# Reshaping a nanobody against a FeS assembly SUF system protein

Let us begin with a proline. It sat in a loop of our target, a FeS assembly SUF system protein, with three hydrophobic side chains of a nanobody gathered against it and acidic residues nearby.

The target sequence: MGDISEDQIMEQLEEVVDPEFDINIVDLGLIYEVTVEGNKVDILMTLTTRGCPFHGIFRDIINEELNKLDGVEEIDIELTFDPHWDPEMMSDEARREFGNIPGRSAF

The starting nanobody: QVQLQESGGGLVQAGGSLRLSCAASGSTSRILAMGWYRQAPGKQRELVAAIIVKHRTEYANSVKGRFTISRDNAANTVYLQMNSLKPEDTAVYYCNVRRHLGDDYSEDYWGQGTQVTVSS

A model of the two together, with the target as the first chain:
């Protein structure tokens, strides 16, 4: 069985939570594209700010989480800020939960 | 490397509707934005609507509430539903696709354009 799907990768990425927002990185809209070719996973992603101090930690956590899947042998993570992230990139559920956090306004 | 096929333009009476479509083919990975621009004679090309990444949308103020952009991800196709059309919407409408090429660099691809004419 060598069929790793993009859906499996996205599901696994939902286990990775941004500690600043307490929202997983998929629902936060940080994952722009996932591509799977055989045993190689390519991830194009962003951060909520260009100067986020957690970007190195995210790379390590993502590698650890995806290596739990059988058949993942290579993970390439590319960081981009074009386009820049904004709150409209969050899932509808995450946007509702973001607006419920004390001290944060709805956009 | 990206081929664009537009359809849906034409002549319509004011108050009418048209639906534009644009299908992207070829090297379609890393297409992070799809949308529509328009250009009337003697005017600069202007953004009409765009859909960015999965579901973020932007609209020109002049079309908000009348136009709706949507995307079929499986078909790499973007649609523009144009309702309550006005004579000032008359223009050539161009599909635009923006593909990410790495190192925060993106390249724009443009359709040939389709004429939309709204008669009063």
């Amino acid at each position: 069985m060598g069929d790793i799907s993009e859906d499996q990768i996205m599901e696994q990425l939902e286990e990775v939570v941004d500690p600043e927002f307490d929202i997983n990185i998929v629902d936060l809209g940080l994952i722009y594209e996932v591509t799977v070719e055989g045993n190689k996973v390519d991830i194009l992603m962003t951060l909520t700010t260009r100067g986020c101090p957690f970007h190195g930690i995210f790379r390590d956590i993502i590698n650890e989480e995806l290596n739990k899947l059988d058949g993942v042998e290579e993970i390439d993570i590319e960081l981009t800020f074009d386009p820049h992230w904004d709150p409209e990139m969050m899932s509808d559920e995450a946007r509702r939960e973001f607006g419920n956090i004390p001290g944060r306004s709805a956009f | 490397q990206v081929q664009l096929q537009e359809s849906g333009g034409g002549l319509v009476q004011a108050g009418g509707s048209l639906r534009l479509s644009c299908a992207a083919s070829g090297s379609t990975s890393r297409i992070l934005a799809m949308g529509w621009y328009r250009q009337a004679p003697g005017k600069q090309r202007e953004l009409v609507a765009a859909i960015i990444v999965k579901h973020r949308t932007e609209y020109a103020n002049s079309v908000k509430g009348r136009f709706t952009i949507s995307r079929d991800n499986a078909a790499n196709t973007v649609y523009l539903q144009m309702n309550s059309l006005k004579p000032e919407d008359t223009a050539v409408y161009y599909c635009n696709v923006r593909r990410h090429l790495g190192d925060d660099y993106s390249e724009d691809y443009w359709g040939q354009g389709t004429q939309v004419t709204v008669s009063s």

Every structure and binding effect here was computed, not measured, and may be mistaken. Numbering runs sequentially along each chain, without an antibody scheme.

That proline was target P83, and its binder partners were L32 in CDR1 and I52 and V53 in CDR2. Binder R30 paired with two target glutamates, while CDR3 lay along the target from E78 to D82. A script chose the mutations, applying them each time to the best design so far, which we will call the parent.

## 1. G102S

We start in CDR3, where binder G102, which only grazed target E78, became serine. Owing to G102S, the modelled complex strengthened, and this design became the parent.

The serine still only grazed E78, but binder D103 gained a backbone hydrogen bond to target T80, and binder R56 settled against target E88. Serine is less flexible than glycine and may have steadied the loop.

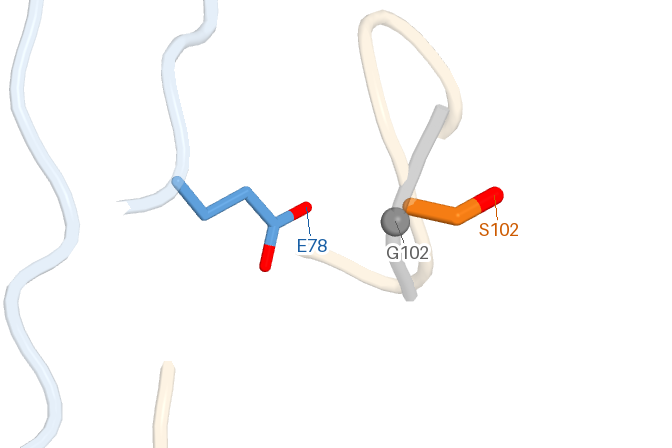
G102S beside target E78, with the old residue in gray, the new side chain in orange and the target in blue. In every panel, a dashed line is a polar contact in that particular model; the discussion ignores those that don't recur across predictions.

## 2. R30G

In CDR1, binder R30 formed salt bridges with target E33 and E78, made a backbone hydrogen bond to E33, and leaned on target L44. The R30G substitution sharply reduced predicted affinity, so the parent stayed.

The variant could not be placed reliably on the target. Glycine offers neither charge nor a side chain to pack, and both were probably missed.

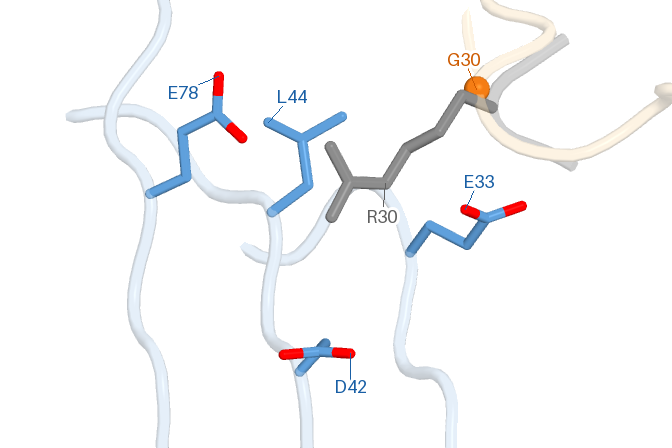
R30G laid onto the parent's pose, with target E33, D42, L44 and E78.

## 3. A33T/R56K

Binder A33 in CDR1 had no steady target contact, while R56 in CDR2 rested against target D86, E88 and M89 and formed a salt bridge with D86. For A33T/R56K, the predicted call was better, and both mutations were carried forward.

T33 made no steady contact either, K56 kept the arginine's partners, and binder V53 regained packing against target P83. A subtle adjustment in fit seemed plausible, but we cannot credit either mutation alone.

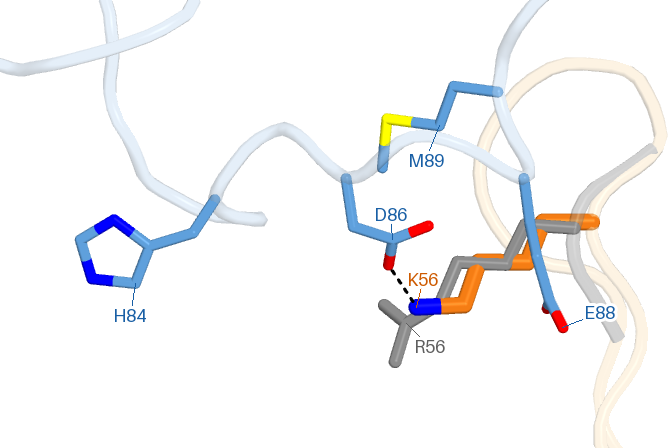
R56K with target H84, D86, E88 and M89.

## 4. K54R

Binder K54 in CDR2 was brushing target M10, I31 and Y32 when it was exchanged for arginine. Variant K54R behaved in the predictions as a binder equivalent to the parent, and was not kept.

The arginine hydrogen-bonded to the backbone of target I31. Lysine had made that bond in the starting design, so these long, positive side chains could probably do much the same job.

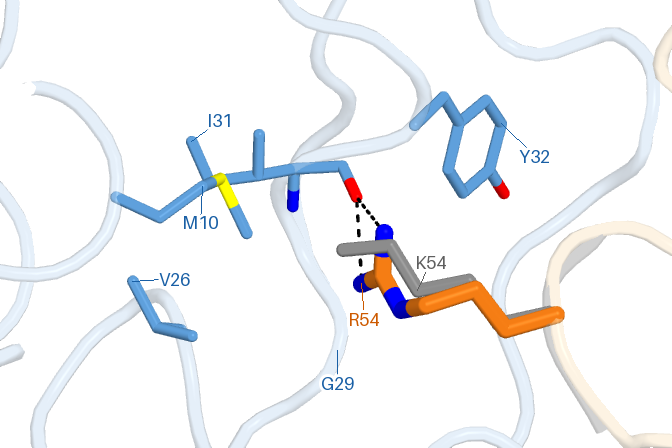
K54R with target M10, V26, G29, I31 and Y32.

## 5. R30G

Glycine replaced binder R30 again, now in the parent carrying A33T/R56K, where the arginine still engaged target E33, E78 and L44. As a result of R30G, a great deal of predicted affinity was lost, and the parent stood.

This time we had a pose to inspect. The backbone hydrogen bond to target E33 survived, but both salt bridges and the L44 packing vanished, as did the bond from binder H55 to the backbone of target M89. The arginine's value apparently lay in its side chain.

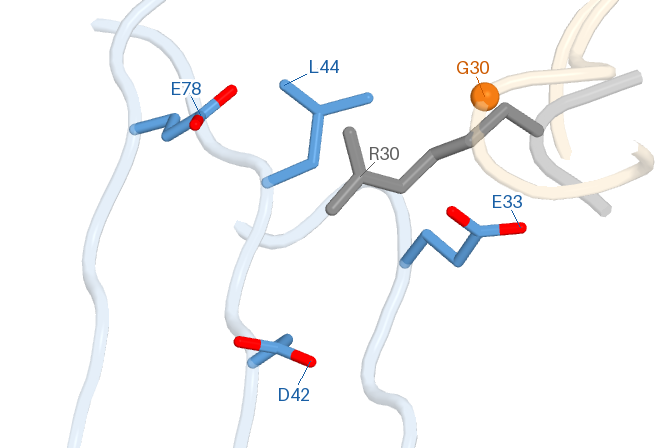
R30G with target E33, D42, L44 and E78.

## 6. H100Y/S102R

Both mutations fell in CDR3. Binder H100 lay against target L44, E78 and T80 and hydrogen-bonded to E78, which binder S102 scarcely reached. Owing to H100Y/S102R, the modelled complex weakened, and the pair was dropped.

The tyrosine lay against target D82 and P83 instead, while the arginine leaned on E78. Binder R30 lost its salt bridge to target E33, and binder L32 and V53 lost their packing on target L44 and P83, respectively. Perhaps the larger ring did not fit the histidine's place, though this design could not separate the mutations.

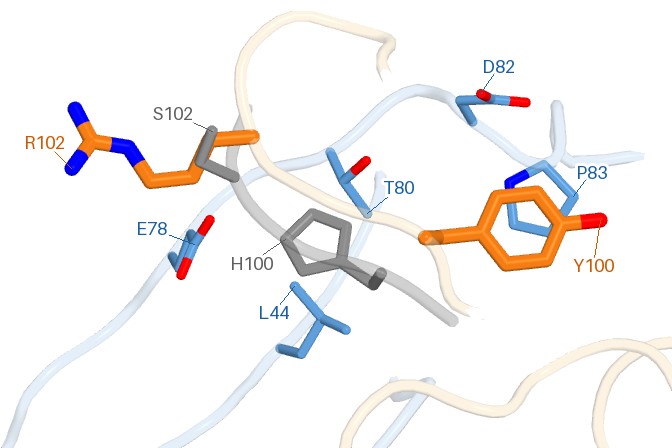
H100Y/S102R with target L44, E78, T80, D82 and P83.

## 7. L32N

Binder L32 in CDR1 nestled among target Y32, L44 and P83. The L32N substitution greatly reduced computed affinity, and leucine stayed.

No dependable pose emerged. Asparagine is close to leucine in size, but its amide needs hydrogen-bond partners, which this largely hydrophobic patch probably could not supply.

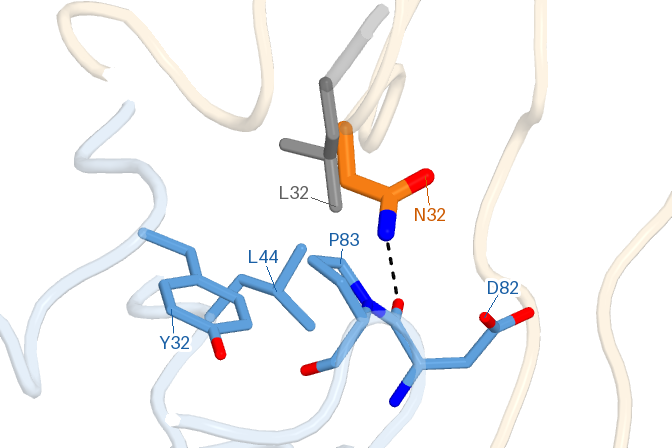
L32N with target Y32, L44, D82 and P83.

## 8. R30W/L32Y

Here aromatic rings replaced two binder residues in CDR1: R30, the partner of target E33, E78 and L44, and L32, which touched target Y32, L44 and P83. Variant R30W/L32Y was predicted to be a severely compromised binder and was discarded.

Its placement was too uncertain to read contacts from. Lost charge, crowding around target L44, or both could have been responsible.

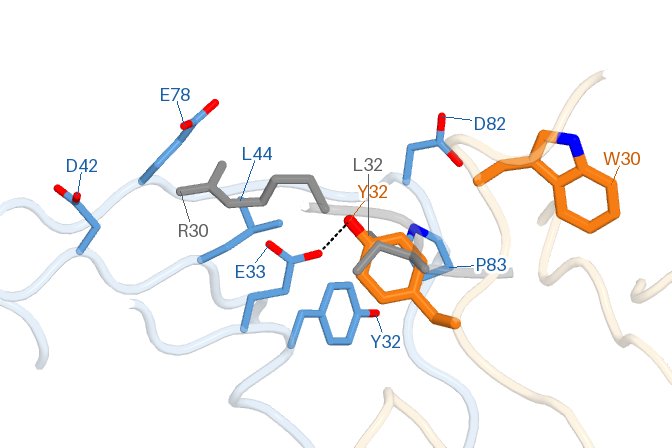
R30W/L32Y with target Y32, E33, L44, E78 and P83.

## 9. H100Y

Now tyrosine alone replaced binder H100, which had packed against target L44, E78 and T80 and hydrogen-bonded to E78. As a result of H100Y, much predicted affinity was lost, and histidine remained.

There was no trustworthy pose to examine. The likely lesson was that histidine's compact ring could pack and hydrogen-bond at once, whereas tyrosine carried its polar group too far out.

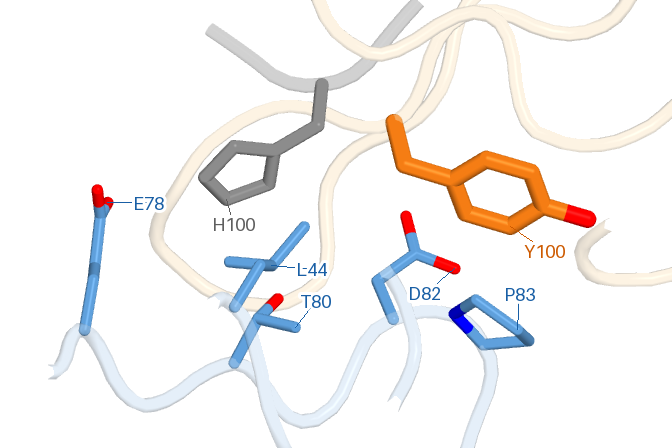
H100Y with target L44, E78, T80, D82 and P83.

## 10. K56N

Back in CDR2, binder K56 stretched along target D86, E88 and M89, forming a salt bridge with D86. For K56N, the computed call was worse, so the parent was unchanged.

Asparagine merely skimmed E88 and M89, and binder H55 lost its hydrogen bonds to the backbone of target M89 and M90. A short, neutral side chain presumably lacked the reach and charge to hold this acidic stretch.

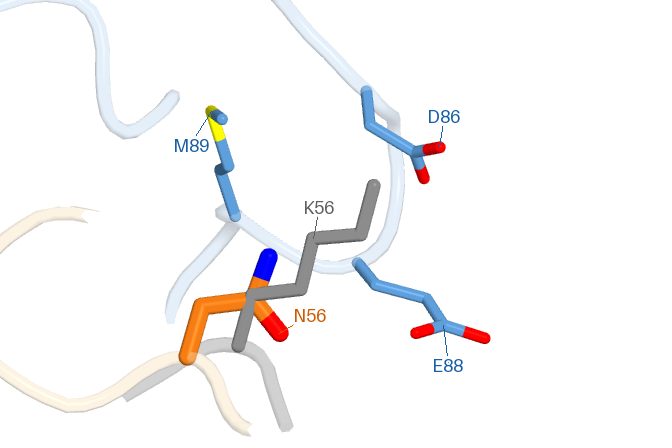
K56N with target D86, E88 and M89.

## 11. R30T/H55K

This design altered two binder loops. R30 in CDR1 held target E33, E78 and L44, while H55 in CDR2 hydrogen-bonded to the backbone of target M89 and M90. Owing to R30T/H55K, the predicted complex weakened drastically, and neither mutation was kept.

No convincing arrangement was found. Given the R30G results, losing the arginine was a reasonable suspect, but the effect of H55K remained unknown.

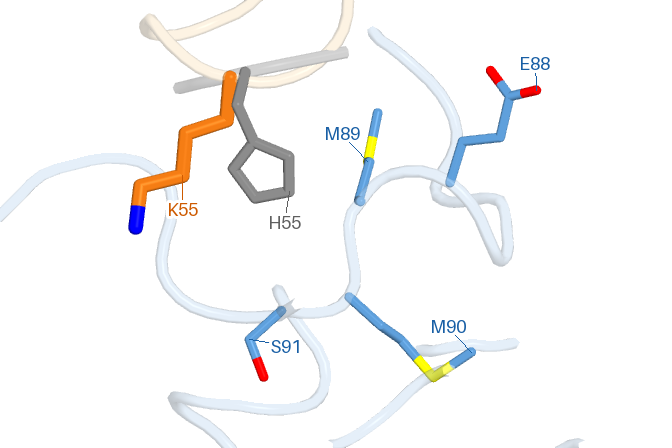
H55K laid onto the parent's pose, with target E88, M89, M90 and S91.

## 12. H55G

Glycine next replaced binder H55, the residue bonded to the backbone of target M89 and M90. The H55G substitution enhanced predicted affinity and gave us a new parent.

Glycine made no lasting target contact, but its neighbour K54 now packed against target Y32 and M89. Removing the ring, or allowing new backbone angles, may have let the loop settle closer. Notice that a residue could make hydrogen bonds and still be worth replacing.

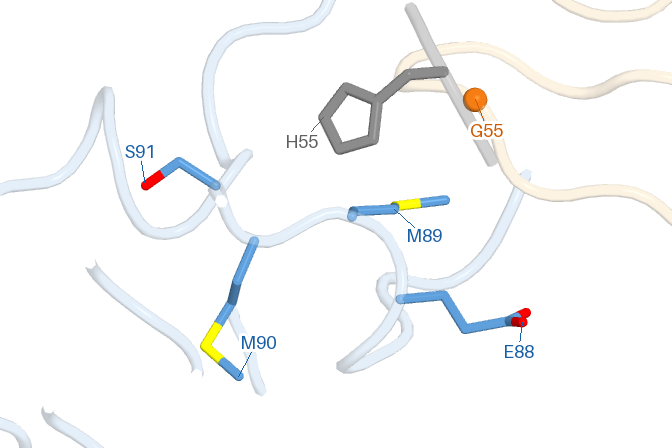
H55G with target E88, M89, M90 and S91.

## 13. S102R

Binder S102 in CDR3, in faint contact with target E78, became arginine, this time on its own. As a result of S102R, predicted affinity was gained, and the mutation was carried forward.

The arginine hardly touched E78 either, so the contacts did not explain the gain. Longer-range attraction to the acidic surface was one possibility.

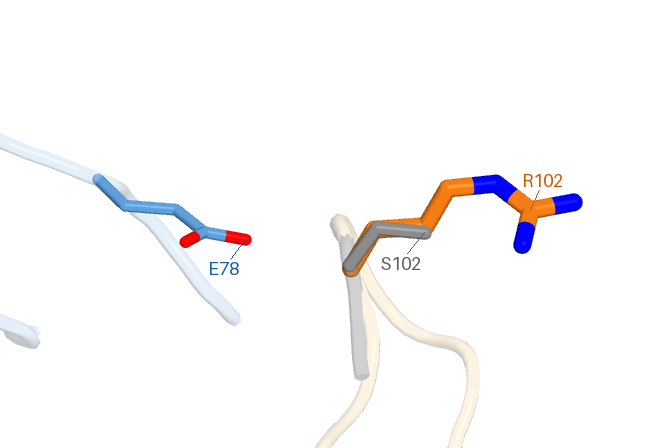
S102R beside target E78.

## 14. D104Y

Binder D104 in CDR3 formed a salt bridge with target R50, rested against target F81 and hydrogen-bonded to its backbone. Variant D104Y behaved as a compromised binder in the predictions and was set aside.

Tyrosine only brushed target L79. Binder R102 gained a salt bridge to target E78, but binder D103 lost its backbone bond to target T80. The small carboxylate had probably anchored the loop in a way that a bulky, neutral ring could not.

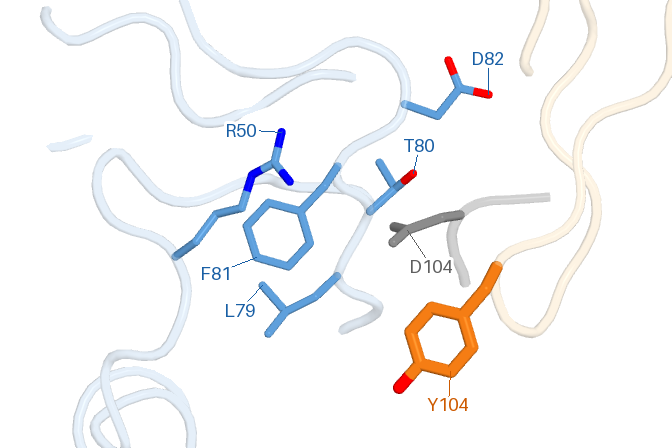
D104Y with target R50, L79, T80, F81 and D82.

## 15. R30Y

Tyrosine took the place of binder R30, which bridged target E33 and E78 and leaned on L44. For R30Y, the predicted call was worse, and arginine stayed.

Tyrosine kept the backbone bond to target E33, packed against E33 and L44, and hydrogen-bonded to target T35. Both salt bridges disappeared, however. Binder D103 also lost its bond to target T80, and binder D104 its salt bridge to target R50 and packing on F81. The new contacts apparently could not replace the positive charge.

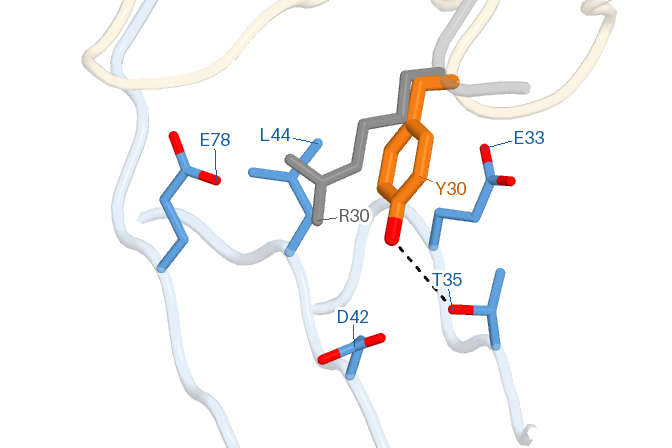
R30Y with target E33, T35, D42, L44 and E78.

## 16. K56T

Binder K56 in CDR2, lying against target D86 and E88 with a salt bridge to D86, became threonine. Owing to K56T, the modelled complex weakened greatly, and the parent was retained.

Threonine touched only E88, and binder K54 came away from target Y32. As with asparagine, losing a long, positive side chain seemed to unsettle the surrounding loop.

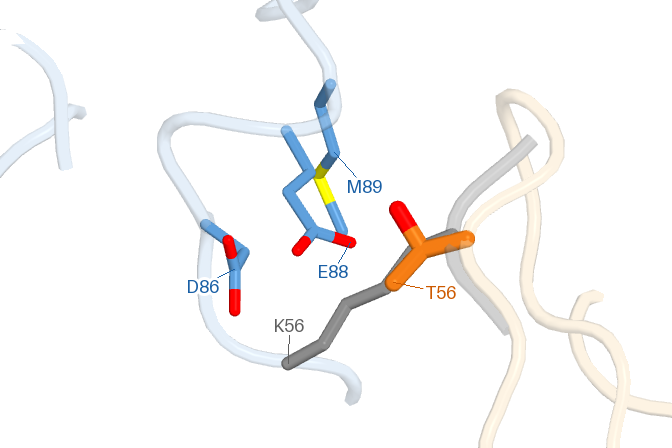
K56T with target D86, E88 and M89.

## What this target wants from a binder

The best overall was design 13, which differed from the start by A33T/H55G/R56K/G102R. It was predicted to bind far better than the starting nanobody, with moderate confidence in its modelled interface.

Its sequence: QVQLQESGGGLVQAGGSLRLSCAASGSTSRILTMGWYRQAPGKQRELVAAIIVKGKTEYANSVKGRFTISRDNAANTVYLQMNSLKPEDTAVYYCNVRRHLRDDYSEDYWGQGTQVTVSS

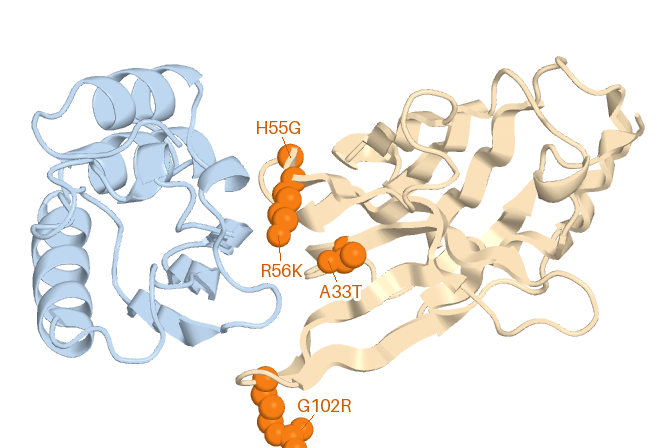
The final complex, with the target in pale blue, the binder in pale orange and side chains that differ from the start as orange spheres.

The predictions favored a hydrophobic centre surrounded by matched charges. At the centre, binder position 32 suited leucine against target Y32, L44 and P83, alongside binder I52 and V53, which were never varied. Around it, the preferred binder residues were arginine at 30 for target E33 and E78, lysine or arginine at 56 for target D86, histidine at 100 for target E78 and T80, and aspartate at 104 for target R50 and F81.

There was more freedom elsewhere on the binder. Position 54 accepted lysine or arginine, while glycine at 55 and arginine at 102 were favored despite little direct contact. What the predictions advised against was removing the charge at 30, 56 or 104, putting a polar amide at 32, or replacing the compact ring at 100 with tyrosine.